Substitutions in a minibinder against a bacterial GFA family protein

The target, a bacterial GFA family protein: MILGSCLCGLVKYQSDMLVGPIIFCHCSFCRKSSSSSFSSNSIVDKDTFKVVEGEEYIQTYESSPGKVRHFCSNCHTQLFHSKEGVDKITLKLGTVDTITQDISGLEKFHINCESDRVLTQYENLPKYELGKK

The starting binder, 81 residues long: GIVERYKKEIKELVEKAEKLSGEEAKELLREVALRTSKINEEVAHLMNKEDWEFMKEMARIALKKAKELGLEEALLPGWIQ

Structure prediction before any mutation:
Amino acid sequence: MILGSCLCGLVKYQSDMLVGPIIFCHCSFCRKSSSSSFSSNSIVDKDTFKVVEGEEYIQTYESSPGKVRHFCSNCHTQLFHSKEGVDKITLKLGTVDTITQDISGLEKFHINCESDRVLTQYENLPKYELGKK
Amino acid sequence: GIVERYKKEIKELVEKAEKLSGEEAKELLREVALRTSKINEEVAHLMNKEDWEFMKEMARIALKKAKELGLEEALLPGWIQ
């Protein structure tokens, strides 16, 4: 089971499970639409995906031919994207609130790294459970 | 210019894949997906409405062929991002 939402909570969705892989995409579209050094993505089957609250607050942007990004109109969180003719939905993993699936076996990798030179600096950095003291 | 060159490139790959079967066709479809993704990143903002519709049509044809071959199209790089 997957439950997710936008920043302001107006839009909520559910789905069954991640099909995988888990993909970190560094292309300019993903960086700009997520306001991040990369987007975190995975796939669900379209027939298991449902916006359960706030569908009327979803606005769309076709960022390239046939690819439509779905945002909350109030807080501008990108929740997922769809592609014309594809029976899958790509979830923006930063919007996931709850996932009960064991995802440890899913393949994970970065793509389009040539489009962002900054992102190779994130590996092997210090981790703090809370802020840096 | 650059948009017309890229449209020709994609069209040729898609047409070639349509004429083939098996693993060879699957490999061409993987290349179509990757090349489409890179092309869109570089020039989607330069494409007019006709260019936009052309690229969508190429994707529809490639998607249909991928489904016929049992290729999981949603896992291709150009389809996920």

The site was built largely from the target's strands and loops. Binder helix 2 lay against target C27, S28, E114 and S115, helix 3 covered target E62 to G66 and E84 to V86, and helix 4 reached target I23, I43 and K88. All structures and outcomes here came from prediction, and no affinity was measured. Each variant was compared with the template, the best design up to that point, and substitutions always refer to the binder.

The first variant was K38D+A44R. Binder K38 had formed a salt bridge with target E114, while A44 only grazed target F29 and S63. Computed binding went down, and the complex could not be modelled with confidence. An aspartate facing E114 would turn attraction into repulsion, though the bulky arginine may have been equally responsible.

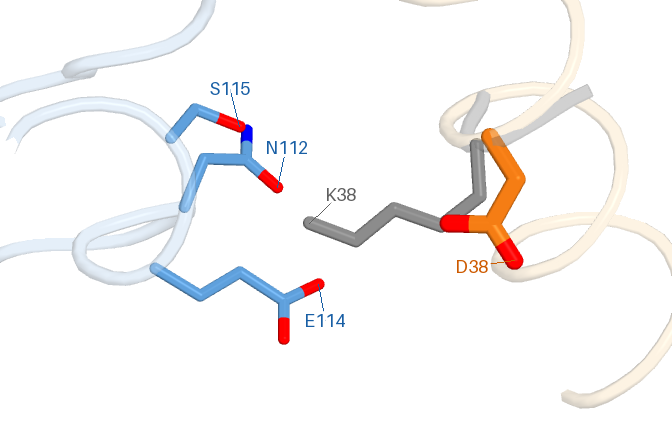
K38D laid onto the template's pose near target N112, E114 and S115, with the old side chain gray, the new one orange and target residues blue. In every panel, a dashed line is a polar contact in that particular model; a bond that most other predictions lack is treated as absent in the text.

In E41K+K56I, the binder's glutamate had rested on target C27 and S28, hydrogen bonding to S28, its backbone and S115. The lysine at 56 had paired with target E62 and E84 and lain on P65 and G66. The predicted effect was negative, with no reliable pose. Lysine cannot accept hydrogen bonds as a carboxylate does, which may explain the loss, but the two substitutions were not separated.

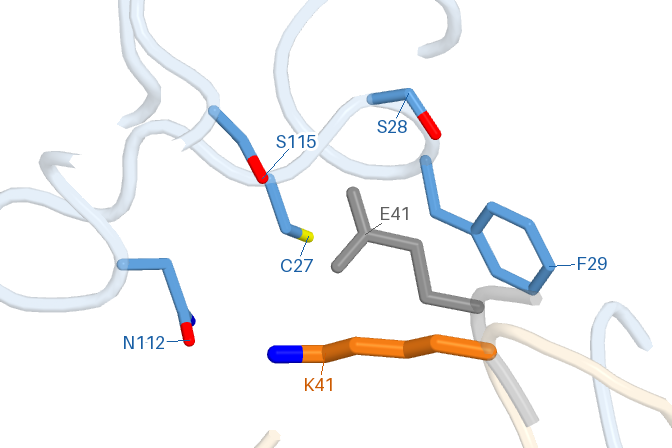
E41K beside target C27, S28, F29 and S115.

A74R+P77E altered helix 4, where A74 had sat against target K88 and P77 had just brushed target I111. Computed binding fell sharply and the binder's placement became uncertain. Arginine beside a lysine and glutamate beside an isoleucine both looked like plausible mismatches.

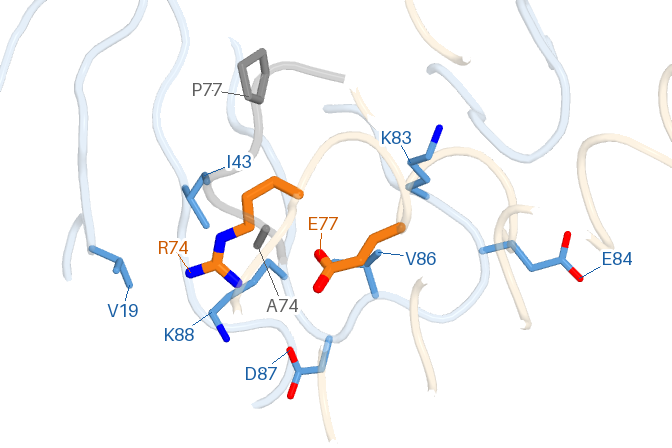
A74R+P77E laid onto the template's pose near target I43, V86, D87 and K88.

W52V+W79E replaced both of the binder's tryptophans. W52 had covered target E62, S64 and P65, with a hydrogen bond to E62, and W79 had leaned on target K83 and V86. The predicted effect was strongly negative, and no dependable complex emerged. Removing two broad rings at once probably sacrificed too much buried surface.

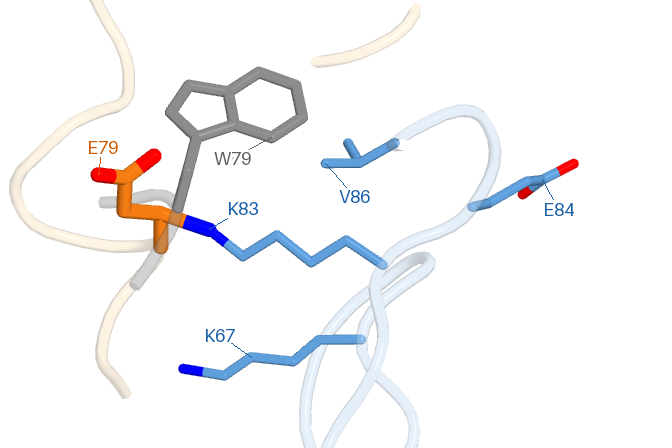
W79E with target K67, K83, E84 and V86.

Next came L63A+E72R. Binder L63 had packed against target G85 and V86, and E72 had made a salt bridge with target K88. Computed binding dropped steeply, leaving the pose unresolved. Alanine would cover less of that loop and arginine could repel K88, so either might have contributed.

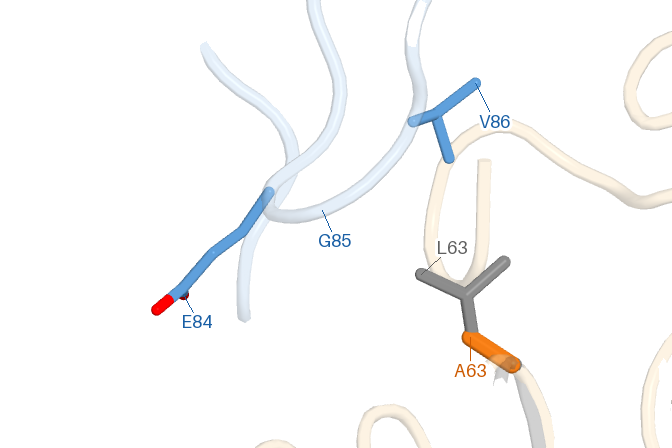
L63A laid onto the template's pose at target E84, G85 and V86.

A44V was made alone, at the alanine that scarcely reached target F29 and S63. Computed binding went up, and this variant became the template. The valine packed on target F29 and S64, suggesting that its two extra methyl groups filled a gap. The pose also shifted, and binder A74, L75 and W79 lost their respective contacts with target K88, P21 and K83.

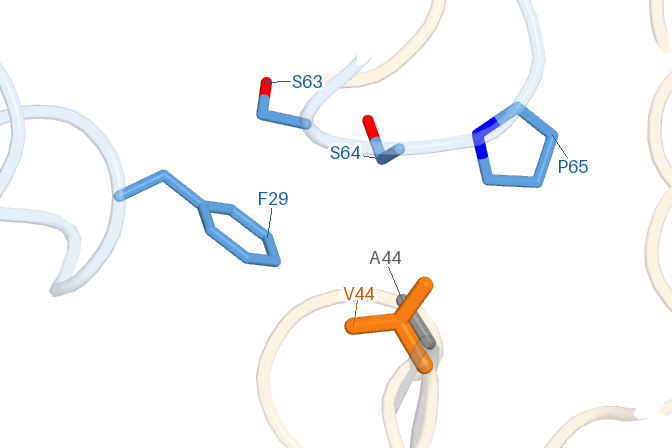
A44V among target F29, S63, S64 and P65.

K56R+E73K followed. In the new template, binder K56 had paired with target E62 and touched P65, while E73 had rested on target V86. The predicted effect was negative by a wide margin, and the model gave no trustworthy placement. Arginine kept the charge at 56, so the reversal at 73, near target K88, was a possible but unproven cause.

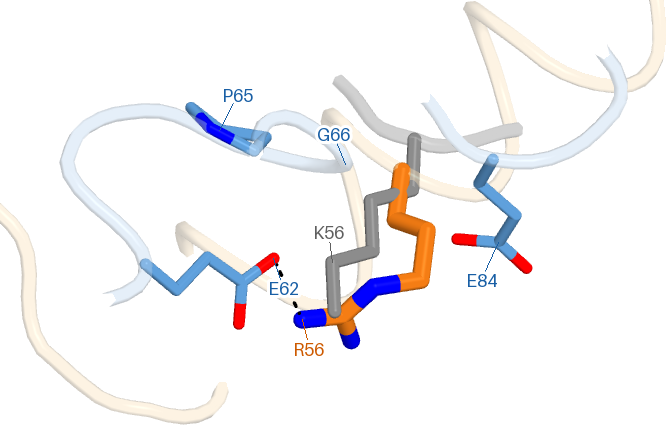
K56R near target E62, P65, G66 and E84.

E41H+W52F changed the glutamate bonded to target S28 and S115, along with the tryptophan lying over target E62, S64 and P65. Here computed binding went down. Phenylalanine kept the same three partners, whereas histidine packed on target C27 and F29 and made none of the glutamate's hydrogen bonds. Their loss seemed the likelier cause. Elsewhere, binder K56 regained its salt bridge with target E84, and E73 came close to the like charge of target D87.

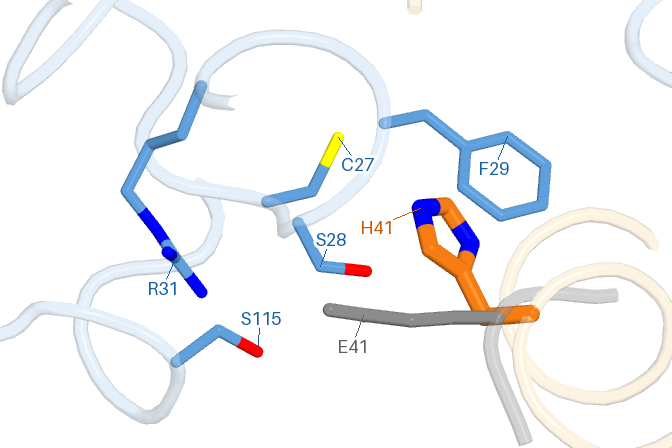
E41H beside target C27, S28, F29 and S115.

E73F exchanged only the glutamate resting on target V86. Its predicted effect was strongly negative, with no convincing pose. A ring beside a valine might have seemed reasonable, and the contacts did not explain the result. Since lysine had also appeared here in a losing variant, an acidic side chain may have been preferred.

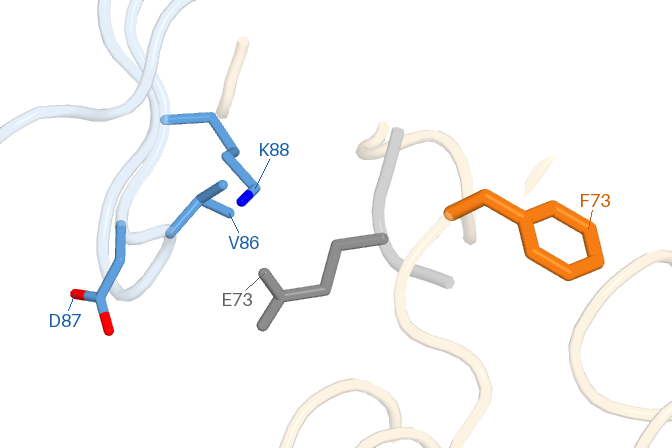
E73F laid onto the template's pose near target V86, D87 and K88.

In K49E+I80V, binder K49 had made no lasting contact with the target, and I80 had by then only skimmed target K83 and V86. The predicted effect was positive, and both substitutions entered the template. The pose moved again, with V80 settling against target I23, N41 and I111 and hydrogen bonding through its backbone to H81. Binder W79 gained packing on target V86 and K88 and a backbone hydrogen bond to T90. E49 remained out of contact, so a better fit of the shorter valine was the likely explanation, although it was never tested alone.

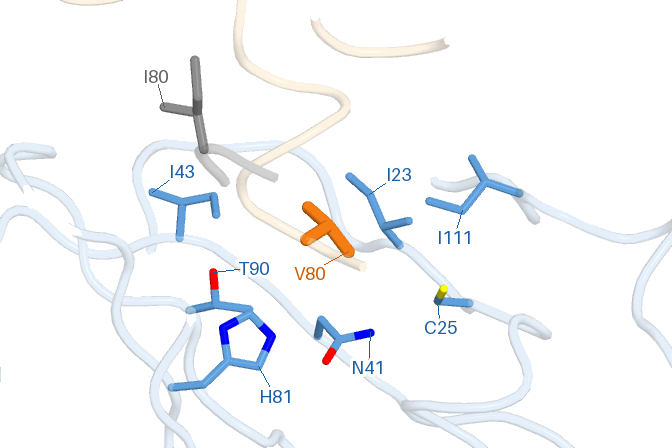
I80V among target I23, N41, H81 and I111, with the earlier binder laid onto the new pose.

K38P+K56V+E72A+Q81K touched several regions. Binder K38 and K56 had formed salt bridges with target E114 and E62 respectively, K56 also touching P65, and E72 had sat near the like-charged target D87. Q81 had packed on target C27 and F29, with backbone hydrogen bonds to target K67 and R69. Computed binding went far down and the pose was no longer well defined. Proline could have disrupted helix 2, and lysine at 81 would bring positive charge toward two basic residues, but no single cause could be assigned.

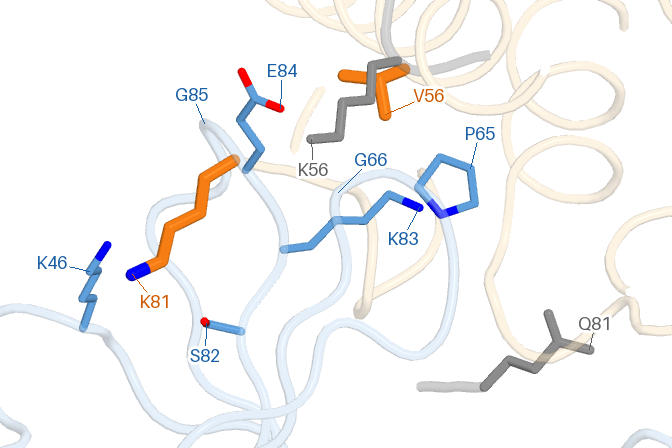
Q81K and K56V laid onto the template's pose, with target P65, G66, K83 and E84.

M55L+V80A involved the methionine on target P65 and the valine against target I23, N41 and I111. The result was a large fall in computed binding, without a credible complex. Alanine probably left that mostly nonpolar patch underfilled, and the branched leucine may have fitted P65 less well.

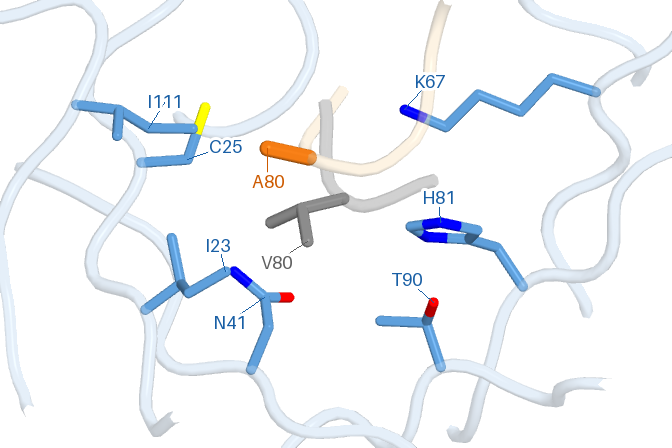
V80A with target I23, N41, H81 and I111.

Then came M47S+M55F+E72L+V80R. Both binder methionines had lain on target P65, E72 had been near target D87, and V80 had occupied the patch at target I23 and I111. The predicted effect was heavily negative, and the binder could not be placed reliably. A long, charged arginine seemed ill suited to the valine's space, though altered packing around P65 could also have mattered.

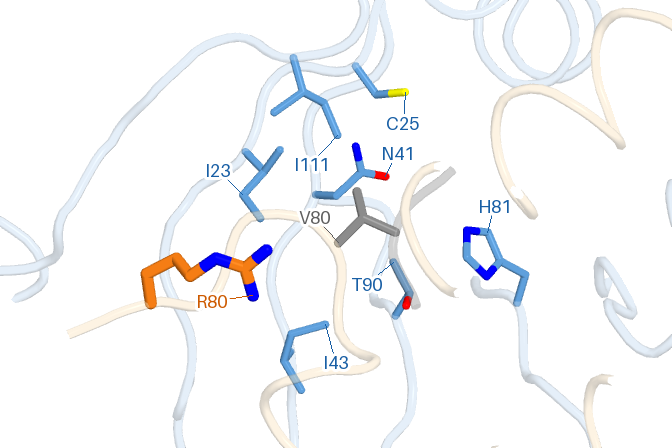
V80R laid onto the template's pose among target I23, N41, I43 and I111.

A59D+E73D changed two binder residues that had no steady contact with the target in this template. Computed binding rose, and the pair was carried forward. D59 formed a salt bridge with target K83, and binder W52 recovered its hydrogen bond to target E62. D73 stayed acidic and out of contact, making the new ion pair the more probable source of the gain.

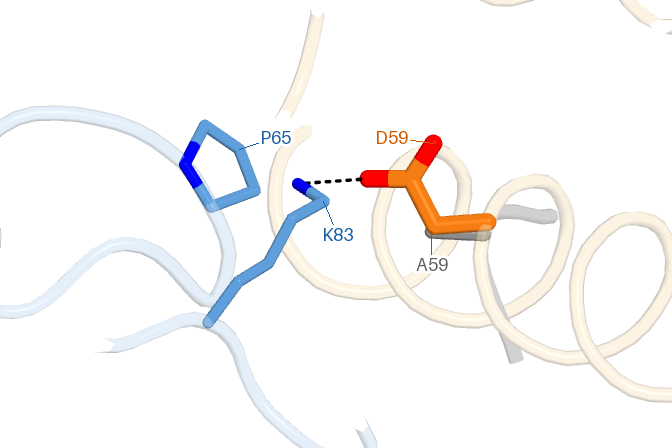
A59D near target P65 and K83.

In R30E+M47F+K56L+P77I, binder R30 and P77 had lacked steady partners, M47 and K56 had both touched target P65, and K56 had also paired with target E62. The predicted effect was positive, and all four joined the template. F47 and L56 packed on P65, I77 reached target F109, and E30 made no contact. Binder D59 added packing on target K83, L76 moved from target P21 to K88, and W79 gained a backbone hydrogen bond to target K67. Binder N40 left target F29, and W52 lost its hydrogen bond to E62. Added nonpolar packing may have outweighed the lost salt bridge, but the credit belonged to the set.

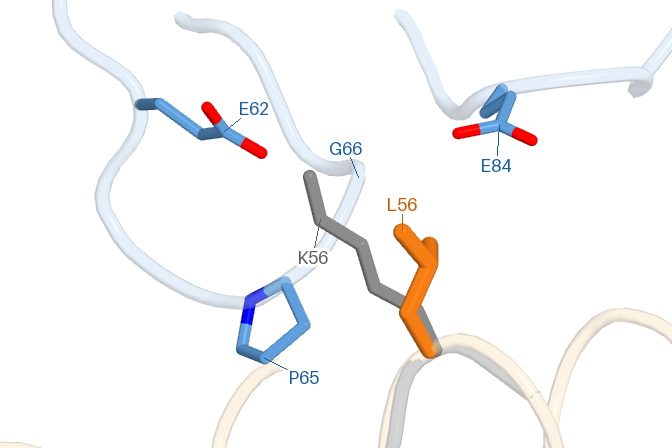
K56L beside target E62, P65, G66 and E84.

E41L replaced only the glutamate that had packed on target C27 and S28 and hydrogen bonded to S28 and S115. Computed binding went down. Leucine packed on target C27 and F29, as histidine had, and likewise made none of those bonds. Helix 4 contacts changed too: binder I77 left target F109, L76 traded target K88 for P21 and I23, and G78 gained a backbone bond to target K67. Binder D59 also lost its packing on target K83. All three replacements tried at 41 were consistent with a need for the carboxylate's hydrogen bonds.

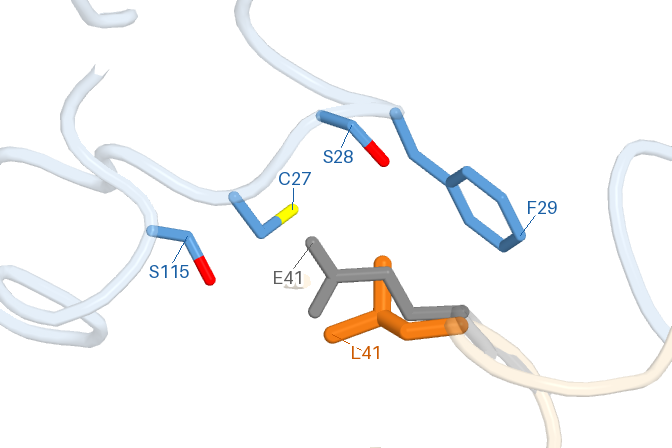
E41L with target C27, S28, F29 and S115.

The best design overall was therefore the R30E+M47F+K56L+P77I variant, which also carried A44V, K49E, A59D, E73D and I80V. Its computed binding was far above that of the start, and its interface was modelled with confidence.

Its sequence: GIVERYKKEIKELVEKAEKLSGEEAKELLEEVALRTSKINEEVVHLFNEEDWEFMLEMDRIALKKAKELGLEDALLIGWVQ

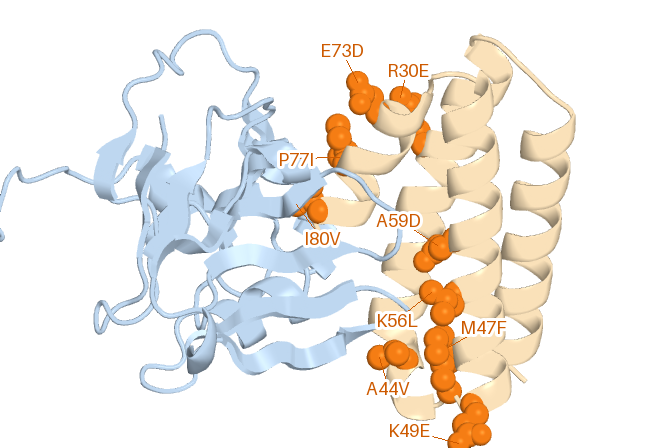
The final complex, with the target pale blue, the binder pale orange and side chains that differ from the start as orange spheres.

For this target, the predictions favored glutamate at binder position 41, hydrogen bonding to target S28 and S115, and valine at 44 against target F29 and S64. Both preferences were supported by single substitutions. On evidence from combined substitutions, they also favored nonpolar side chains at 47, 52, 55 and 56 around target P65, aspartate at 59 facing target K83, isoleucine at 77 on target F109, and valine at 80 against target I23, N41 and I111. The best design retained its salt bridges from K38 to target E114 and R60 to target E84, the packing of L63 and W79 on target V86, and backbone hydrogen bonds from residues 79 to 81.

The predictions argued against losing the carboxylate at 41 or placing phenylalanine at 73, where an acid was retained throughout. More tentatively, they disfavored an acid at 38, arginine at 44, lysine at 73, alanine or arginine at 80, and the removal of both tryptophans. Position 56 did not need its charge, but leucine was the only replacement there to appear in a variant with higher computed binding.